Biochemist: Which surface of the target does the binder cover?

Structural biologist: A patch of strands and adjoining loops, with both charged and hydrophobic side chains, on a ferrous iron transporter FeoA-like domain-containing protein from the PVC group. Every structure and binding outcome here is computed, not measured.

Biochemist: The target sequence is: MKLKKFKRGSQGRVVSFVTEDRSYREKLLRMGLTLDAEFTVIRTSLFRGPVELEVKGSRLVLRSDEADGIEVEAL

The starting design, an 80-residue minibinder, is: SRKREIMERIYNYLDFKVQDPSLPVSERLKYLIILFVLVMKADDPEFKKNLKKLIALFKEDVQDHPKELAVVEKLQKIIN

Folding the sequences together gives this model.
Amino acid sequence: MKLKKFKRGSQGRVVSFVTEDRSYREKLLRMGLTLDAEFTVIRTSLFRGPVELEVKGSRLVLRSDEADGIEVEAL
Amino acid sequence: SRKREIMERIYNYLDFKVQDPSLPVSERLKYLIILFVLVMKADDPEFKKNLKKLIALFKEDVQDHPKELAVVEKLQKIIN
Repeated sequence: MKLKKFKRGSQGRVVSFVTEDRSYREKLLRMGLTLDAEFTVIRTSLFRGPVELEVKGSRLVLRSDEADGIEVEAL
Repeated sequence: SRKREIMERIYNYLDFKVQDPSLPVSERLKYLIILFVLVMKADDPEFKKNLKKLIALFKEDVQDHPKELAVVEKLQKIIN
């Protein structure tokens, strides 16, 4: 499932990374967005805009193309 | 269309600023008013529908801010 389907305040978990960009994936991992990491959606936007997550006490903003590079599940 | 795409990008920028918890609510309200004027001028149902949602969300963030709350309630009445 994709992050775009989540609403503000919803919680989820990272299932897998579908991006082939290793440098981007390493950046996400360093910021705490690891496999099985739980997150809360803080800000959303429409029209292919960014999303902000809270993961392990930190905030992370993903562009639309970045958010499409992960698979998640709702909690 | 190019005009639609430009409006969508402007909407996303301002929408995200309105939701930015690192900014004071007074500054976030400034962005909301700018976005409100743009959306009402565009008179597009999709932008209006999403702006109504954003106003409702921001209203929750300003419940303990009487000056900002009063302005938000006026915007909500106008667009609804």

What does Glu8Leu + Phe16Glu do in the binder's first helix?

Structural biologist: It is predicted to bind worse than the start. It moves a negative charge along the helix and removes an aromatic ring, but neither design docks reliably, so contacts cannot explain the result.

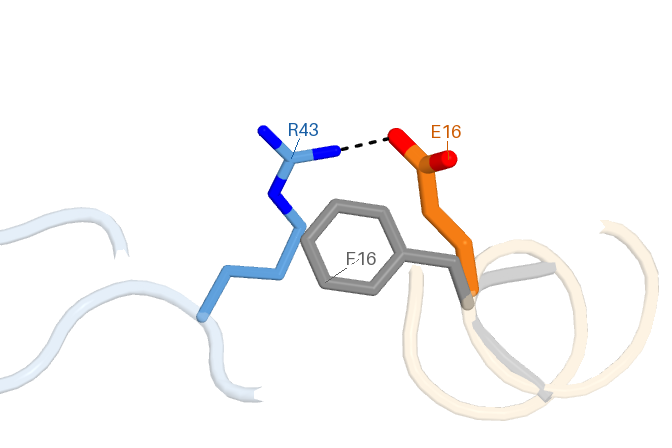
Phe16Glu near target Arg43, with the old binder laid onto the new pose; old side chains are gray, new ones orange and target residues blue. The close-ups each come from a single predicted structure, whose polar contacts are dashed; a bond that most other predictions lack is treated as absent in the text.

Biochemist: And Phe16Glu + Gln19Glu?

Structural biologist: Predicted affinity is about unchanged, and the start remains the running best. With two extra carboxylates on the first helix, the binder's placement is still uncertain.

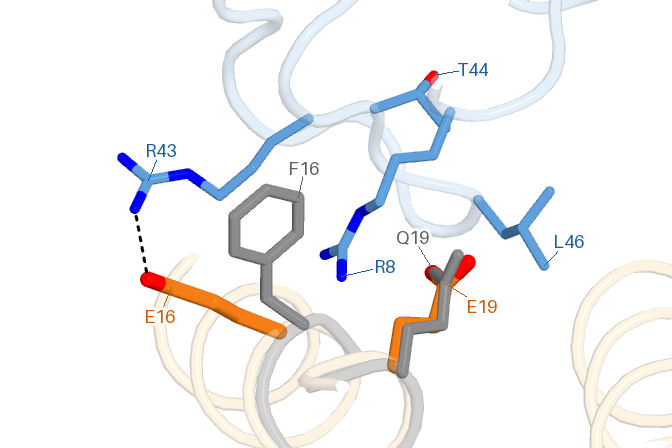
Phe16Glu + Gln19Glu near target Arg8, Arg43, Thr44 and Leu46, with the old binder laid onto the new pose.

Biochemist: What about Asn12Phe + Gln19Asn?

Structural biologist: That is predicted to weaken binding. One first-helix amide becomes a bulky ring and another shortens, with no dependable contacts to interpret before or after.

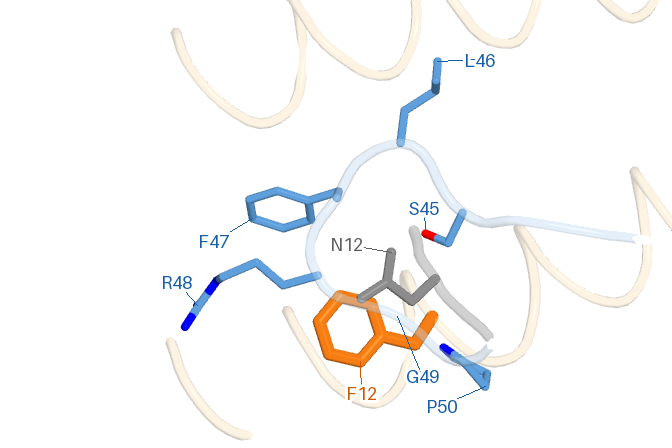
Asn12Phe beside the target loop from Ser45 to Pro50.

Biochemist: How does Glu8Phe + Phe16Gln fare?

Structural biologist: Predicted affinity falls. The ring effectively moves two helical turns earlier, and the binder still finds no clear seat.

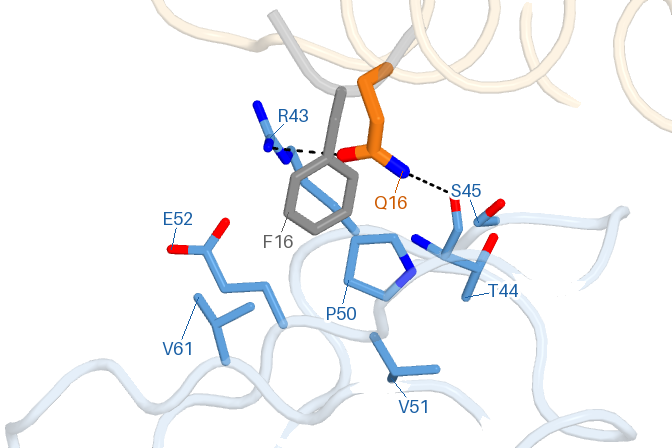
Phe16Gln near target Arg43, Thr44, Pro50 and Val61.

Biochemist: And Glu8Lys + Tyr11Gln?

Structural biologist: This mutant is predicted to bind worse. The first helix has one charge reversed and loses an aromatic side chain, but the docking is too uncertain to say which matters.

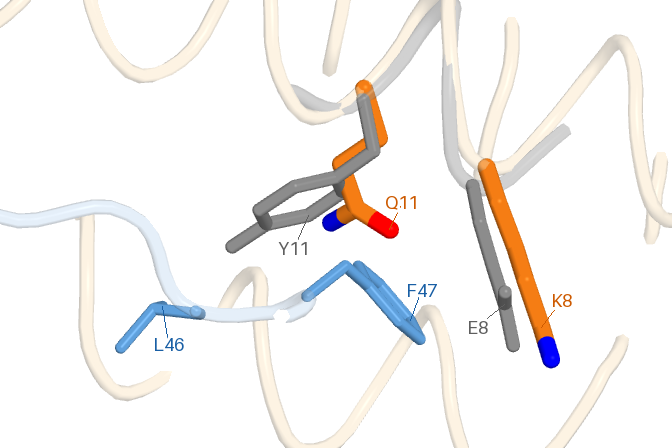
Glu8Lys + Tyr11Gln near target Leu46 and Phe47.

Biochemist: What happens with Glu8Ser + Glu46Gly?

Structural biologist: It is predicted to be harmful, so the start still stands. The first and third helices each lose an acid. Glycine may loosen the third helix, though no trustworthy complex supports that guess.

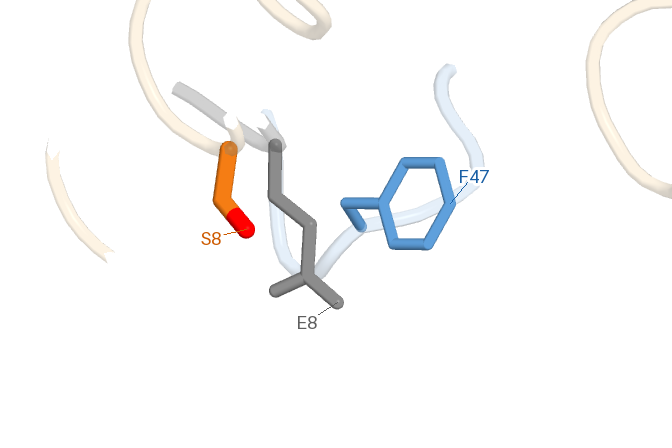
Glu8Ser near target Phe47.

Biochemist: What about Ser22Asp + Asn50Ile?

Structural biologist: Predicted affinity rises sharply, and this becomes the running best. The binder now has a well-defined placement. Its Asp22, in the loop after the first helix, forms a salt bridge with target Arg59, despite the like charge of target Glu52 nearby. Its Ile50, in the third helix, rests against target Leu46 and Phe47, which plausibly prefer a hydrocarbon to an amide. Either change, or both, could be responsible.

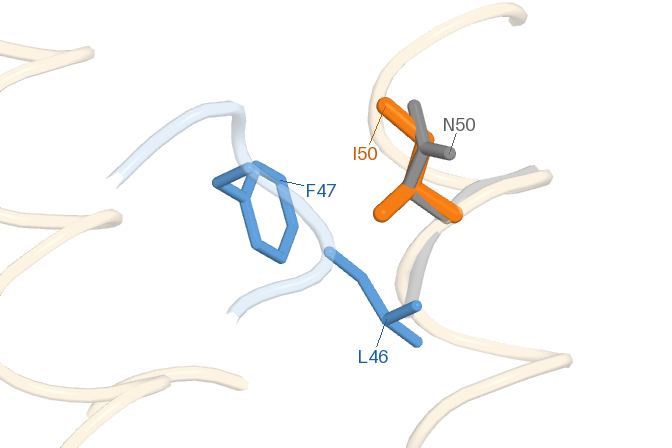
Asn50Ile near target Leu46 and Phe47, with the old binder laid onto the new pose.

Biochemist: With those carried forward, what does Asn12Glu + Phe16Glu do?

Structural biologist: It is predicted to diminish binding greatly. In the running best, binder Asn12 lies against target Phe47 and Gly49. Binder Phe16 nestles among target Arg43, Thr44, Pro50, Val51 and Val61, with a backbone hydrogen bond to Arg43. The mutant has no reliable placement, perhaps because burying a carboxylate in that partly hydrophobic site is costly.

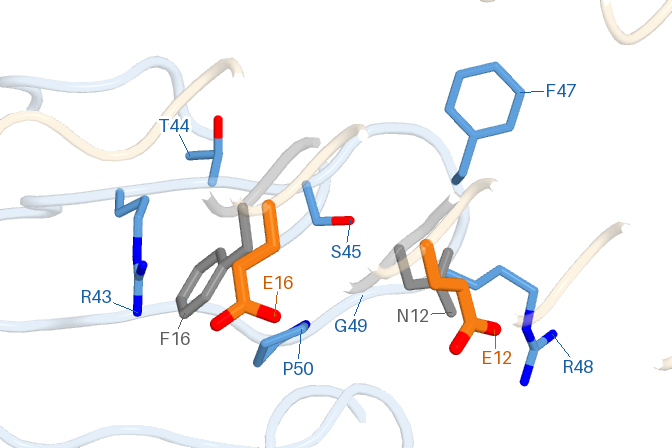
Asn12Glu + Phe16Glu near target Arg43, Thr44, Phe47, Gly49 and Pro50.

Biochemist: And Phe16Glu + Tyr31Phe?

Structural biologist: It is predicted to bind far worse, and the docking becomes uncertain. Binder Tyr31, in the second helix, has no consistent target contact to lose, so suspicion falls on removing the Phe16 ring, although that change is not isolated.

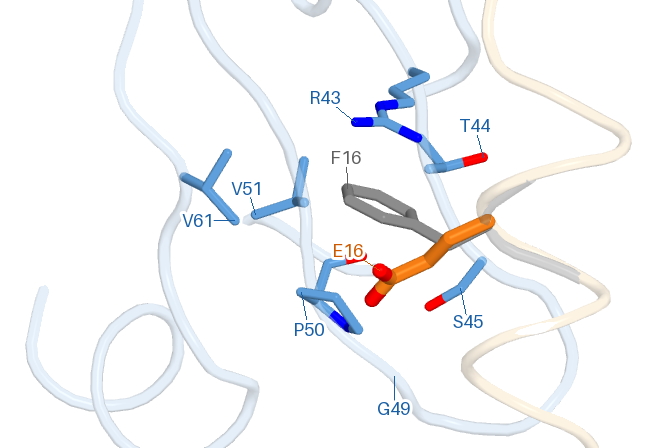
Phe16Glu near target Arg43, Pro50, Val51 and Val61, with the mutant laid onto the earlier design's pose.

Biochemist: How about Asp15Asn + Phe16His?

Structural biologist: Predicted affinity falls steeply, leaving no clear binding mode. Binder Asp15 ordinarily touches target Ser45 and hydrogen-bonds to the backbone of target Leu46 and Phe47. A neutral amide may hold that loop less well, while histidine is smaller and more polar than the ring it replaces.

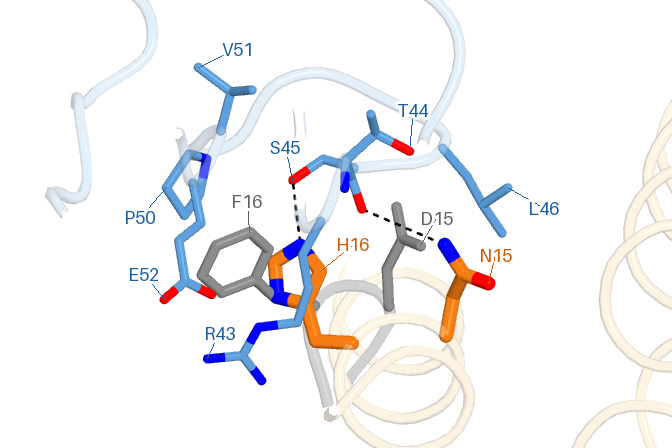
Asp15Asn + Phe16His near target Arg43, Ser45, Leu46 and Pro50.

Biochemist: What does Phe16Leu + Phe47Met give?

Structural biologist: It is predicted to weaken binding severely, with no dependable docking. The binder's own Phe47, in the third helix, normally meets the target's Phe47. Both replacements remain hydrophobic, suggesting that aromatic shape matters at one or both positions.

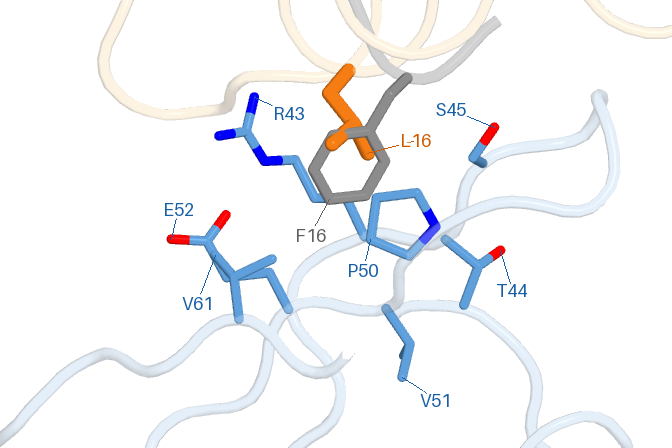
Phe16Leu near target Arg43, Pro50, Val51 and Val61.

Biochemist: And Arg28Asn + Asp61Trp?

Structural biologist: That pair is predicted to boost binding and joins the running best. Binder Arg28, in the second helix, sits near target Arg8; asparagine makes no steady contact and probably relieves the repulsion. In the third helix, binder Asp61 gives up a salt bridge to that same arginine, but tryptophan lays its broad ring against it instead. Binder Gln19 also gains a backbone hydrogen bond to target Arg8. The contributions cannot be separated.

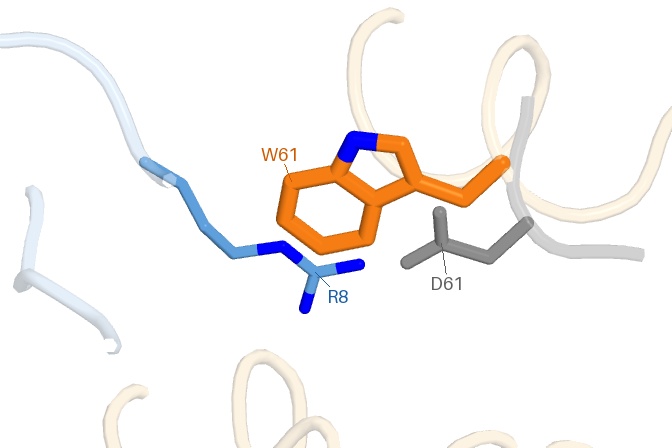
Asp61Trp beside target Arg8.

Biochemist: From there, what about Asn12Val + Leu57Arg?

Structural biologist: It is predicted to bind much worse, which the contacts do not readily explain. Binder Val12 still touches target Phe47 and Gly49. Binder Arg57, in the third helix, keeps leucine's contact with target Leu46 and adds a hydrogen bond to target Thr44, while binder Gln19 loses its own to that threonine. Binder Asp15 gains one to target Ser45. Valine's low helix propensity, or a charge beside a hydrophobic patch, might contribute.

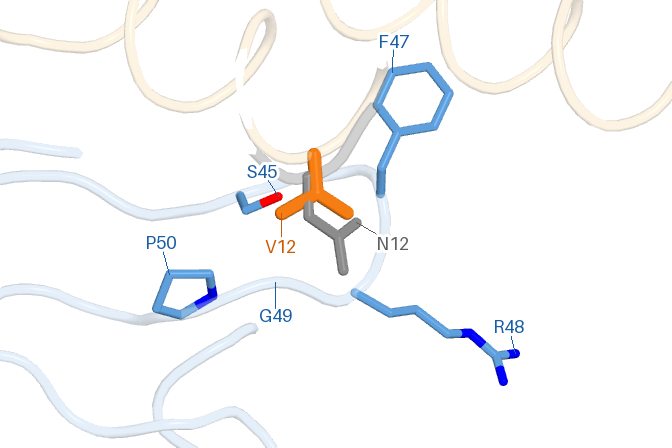
Asn12Val near target Ser45, Phe47, Arg48 and Gly49.

Biochemist: How does Asn12Asp + Leu51Met fare?

Structural biologist: Predicted affinity falls. Binder residue 12 trades its packing against target Phe47 and Gly49 for Arg48 and Pro50, adding a salt bridge to Arg48 and hydrogen bonds to its backbone and to Ser45. Binder Asp15 gains a hydrogen bond to target Ser45 but loses one to the target's Phe47 backbone. Binder residue 51, in the third helix, only grazes target Phe47 either way. Perhaps the new polar contacts fail to repay the cost of stripping water from a carboxylate.

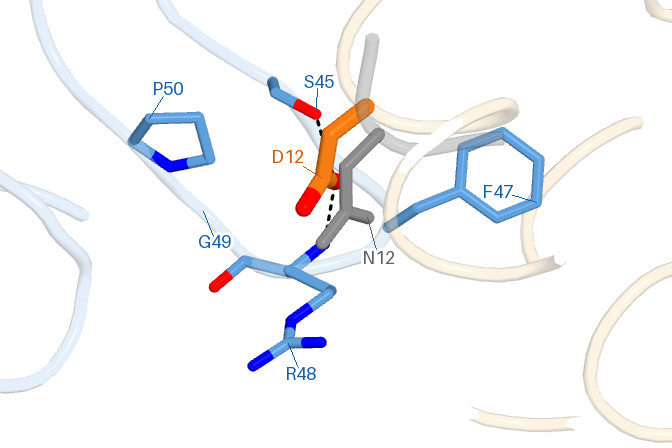
Asn12Asp near target Ser45, Arg48 and Pro50.

Biochemist: And Pro21Ile + Ile50Tyr?

Structural biologist: That is predicted to be very harmful, and the defined placement disappears. Binder Pro21 normally rests on target Ile42 and Arg43 and may stiffen its own loop. Tyrosine may also be too large for the place Ile50 fills against target Leu46 and Phe47.

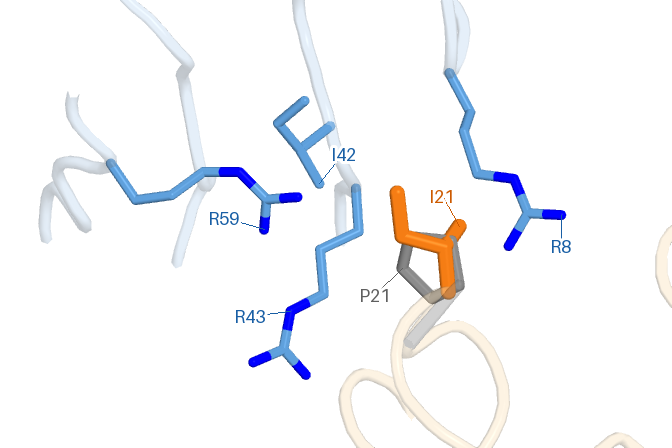
Pro21Ile near target Arg8, Ile42, Arg43 and Arg59, with the mutant laid onto the earlier design's pose.

Biochemist: What happens with Lys17Leu + Asp22Ala?

Structural biologist: Predicted affinity drops sharply, and the docking is again unreliable. Binder Lys17, in the first helix, only brushes target Arg43, so the likelier cause is removing the acid that pairs with target Arg59.

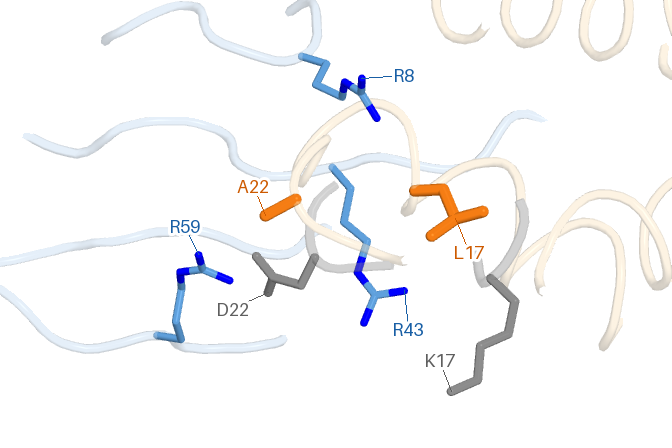
Lys17Leu + Asp22Ala near target Arg8, Arg43 and Arg59, with the mutant laid onto the earlier design's pose.

Biochemist: What about Tyr11Met + Phe16Glu?

Structural biologist: The mutant is predicted to bind far worse, with no settled position. Two binder rings go at once: Tyr11 from target Phe47, and Phe16 from the site around target Pro50 and Val61. Lost packing is a reasonable explanation.

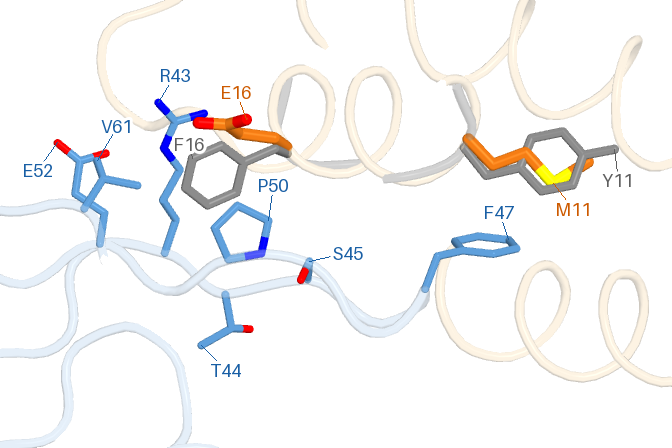
Tyr11Met + Phe16Glu near target Arg43, Phe47, Pro50 and Val61, with the mutant laid onto the earlier design's pose.

Biochemist: And Tyr11Phe + Gln76Glu?

Structural biologist: It is predicted to strengthen binding, and both changes are kept. Binder residue 11 still meets target Phe47, now without a hydroxyl, while residue 76, in the fourth helix, has no lasting target contact in either form. Binder Glu8 gains contact with target Phe47 as binder Asn12 and Asp15 lose theirs, including Asp15's hydrogen bond to its backbone. Asn12 now lies against target Arg48 and hydrogen-bonds to its backbone. The loop may fit better this way, though the added negative charge could also suit this arginine-rich surface.

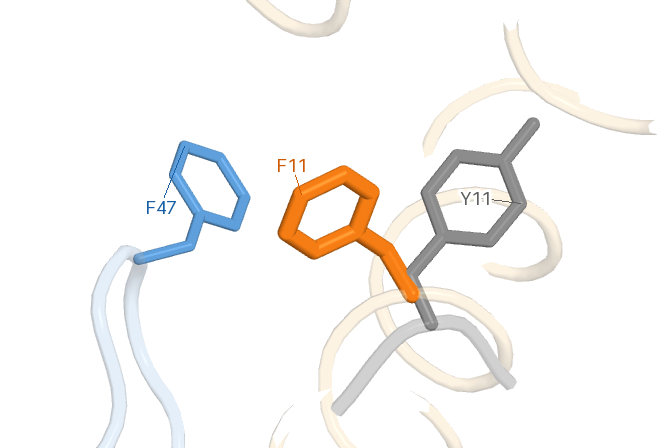
Tyr11Phe beside target Phe47.

Biochemist: Which design is best overall?

Structural biologist: The one carrying Tyr11Phe + Ser22Asp + Arg28Asn + Asn50Ile + Asp61Trp + Gln76Glu. It is predicted to bind far better than the start, with a confidently modelled interface.

Its sequence is: SRKREIMERIFNYLDFKVQDPDLPVSENLKYLIILFVLVMKADDPEFKKILKKLIALFKEWVQDHPKELAVVEKLEKIIN

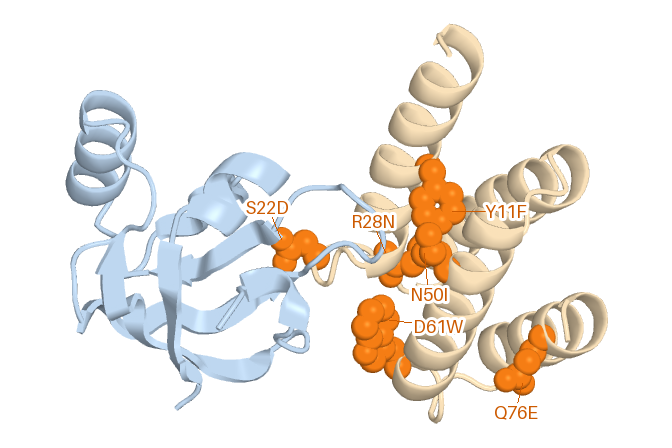
The final complex, with the target pale blue, the binder pale orange and side chains that differ from the start as orange spheres.

Biochemist: So what does this target want from a binder?

Structural biologist: The predictions favor hydrophobic packing bordered by well-placed polar groups, though paired changes make each assignment an inference. On the binder, that means Phe16 against target Pro50, Val51 and Val61, Pro21 against target Ile42 and Arg43, and Phe11, Phe47, Ile50 and Leu54 around the target's Leu46 and Phe47. Binder Asn12 and Asp15 supply hydrogen bonds to that loop's backbone. Binder acids Glu8, Asp20 and Asp22 pair with target Arg48, Arg43 and Arg59 respectively, while target Arg8 appears to suit binder Trp61 with a neutral residue at 28.

The predictions disfavor mutants of this interface that replace binder Phe16, even with leucine or histidine, alter Asn12, remove the loop's proline or its acid at 22, or put tyrosine at 50 or arginine at 57 beside the target's hydrophobic loop.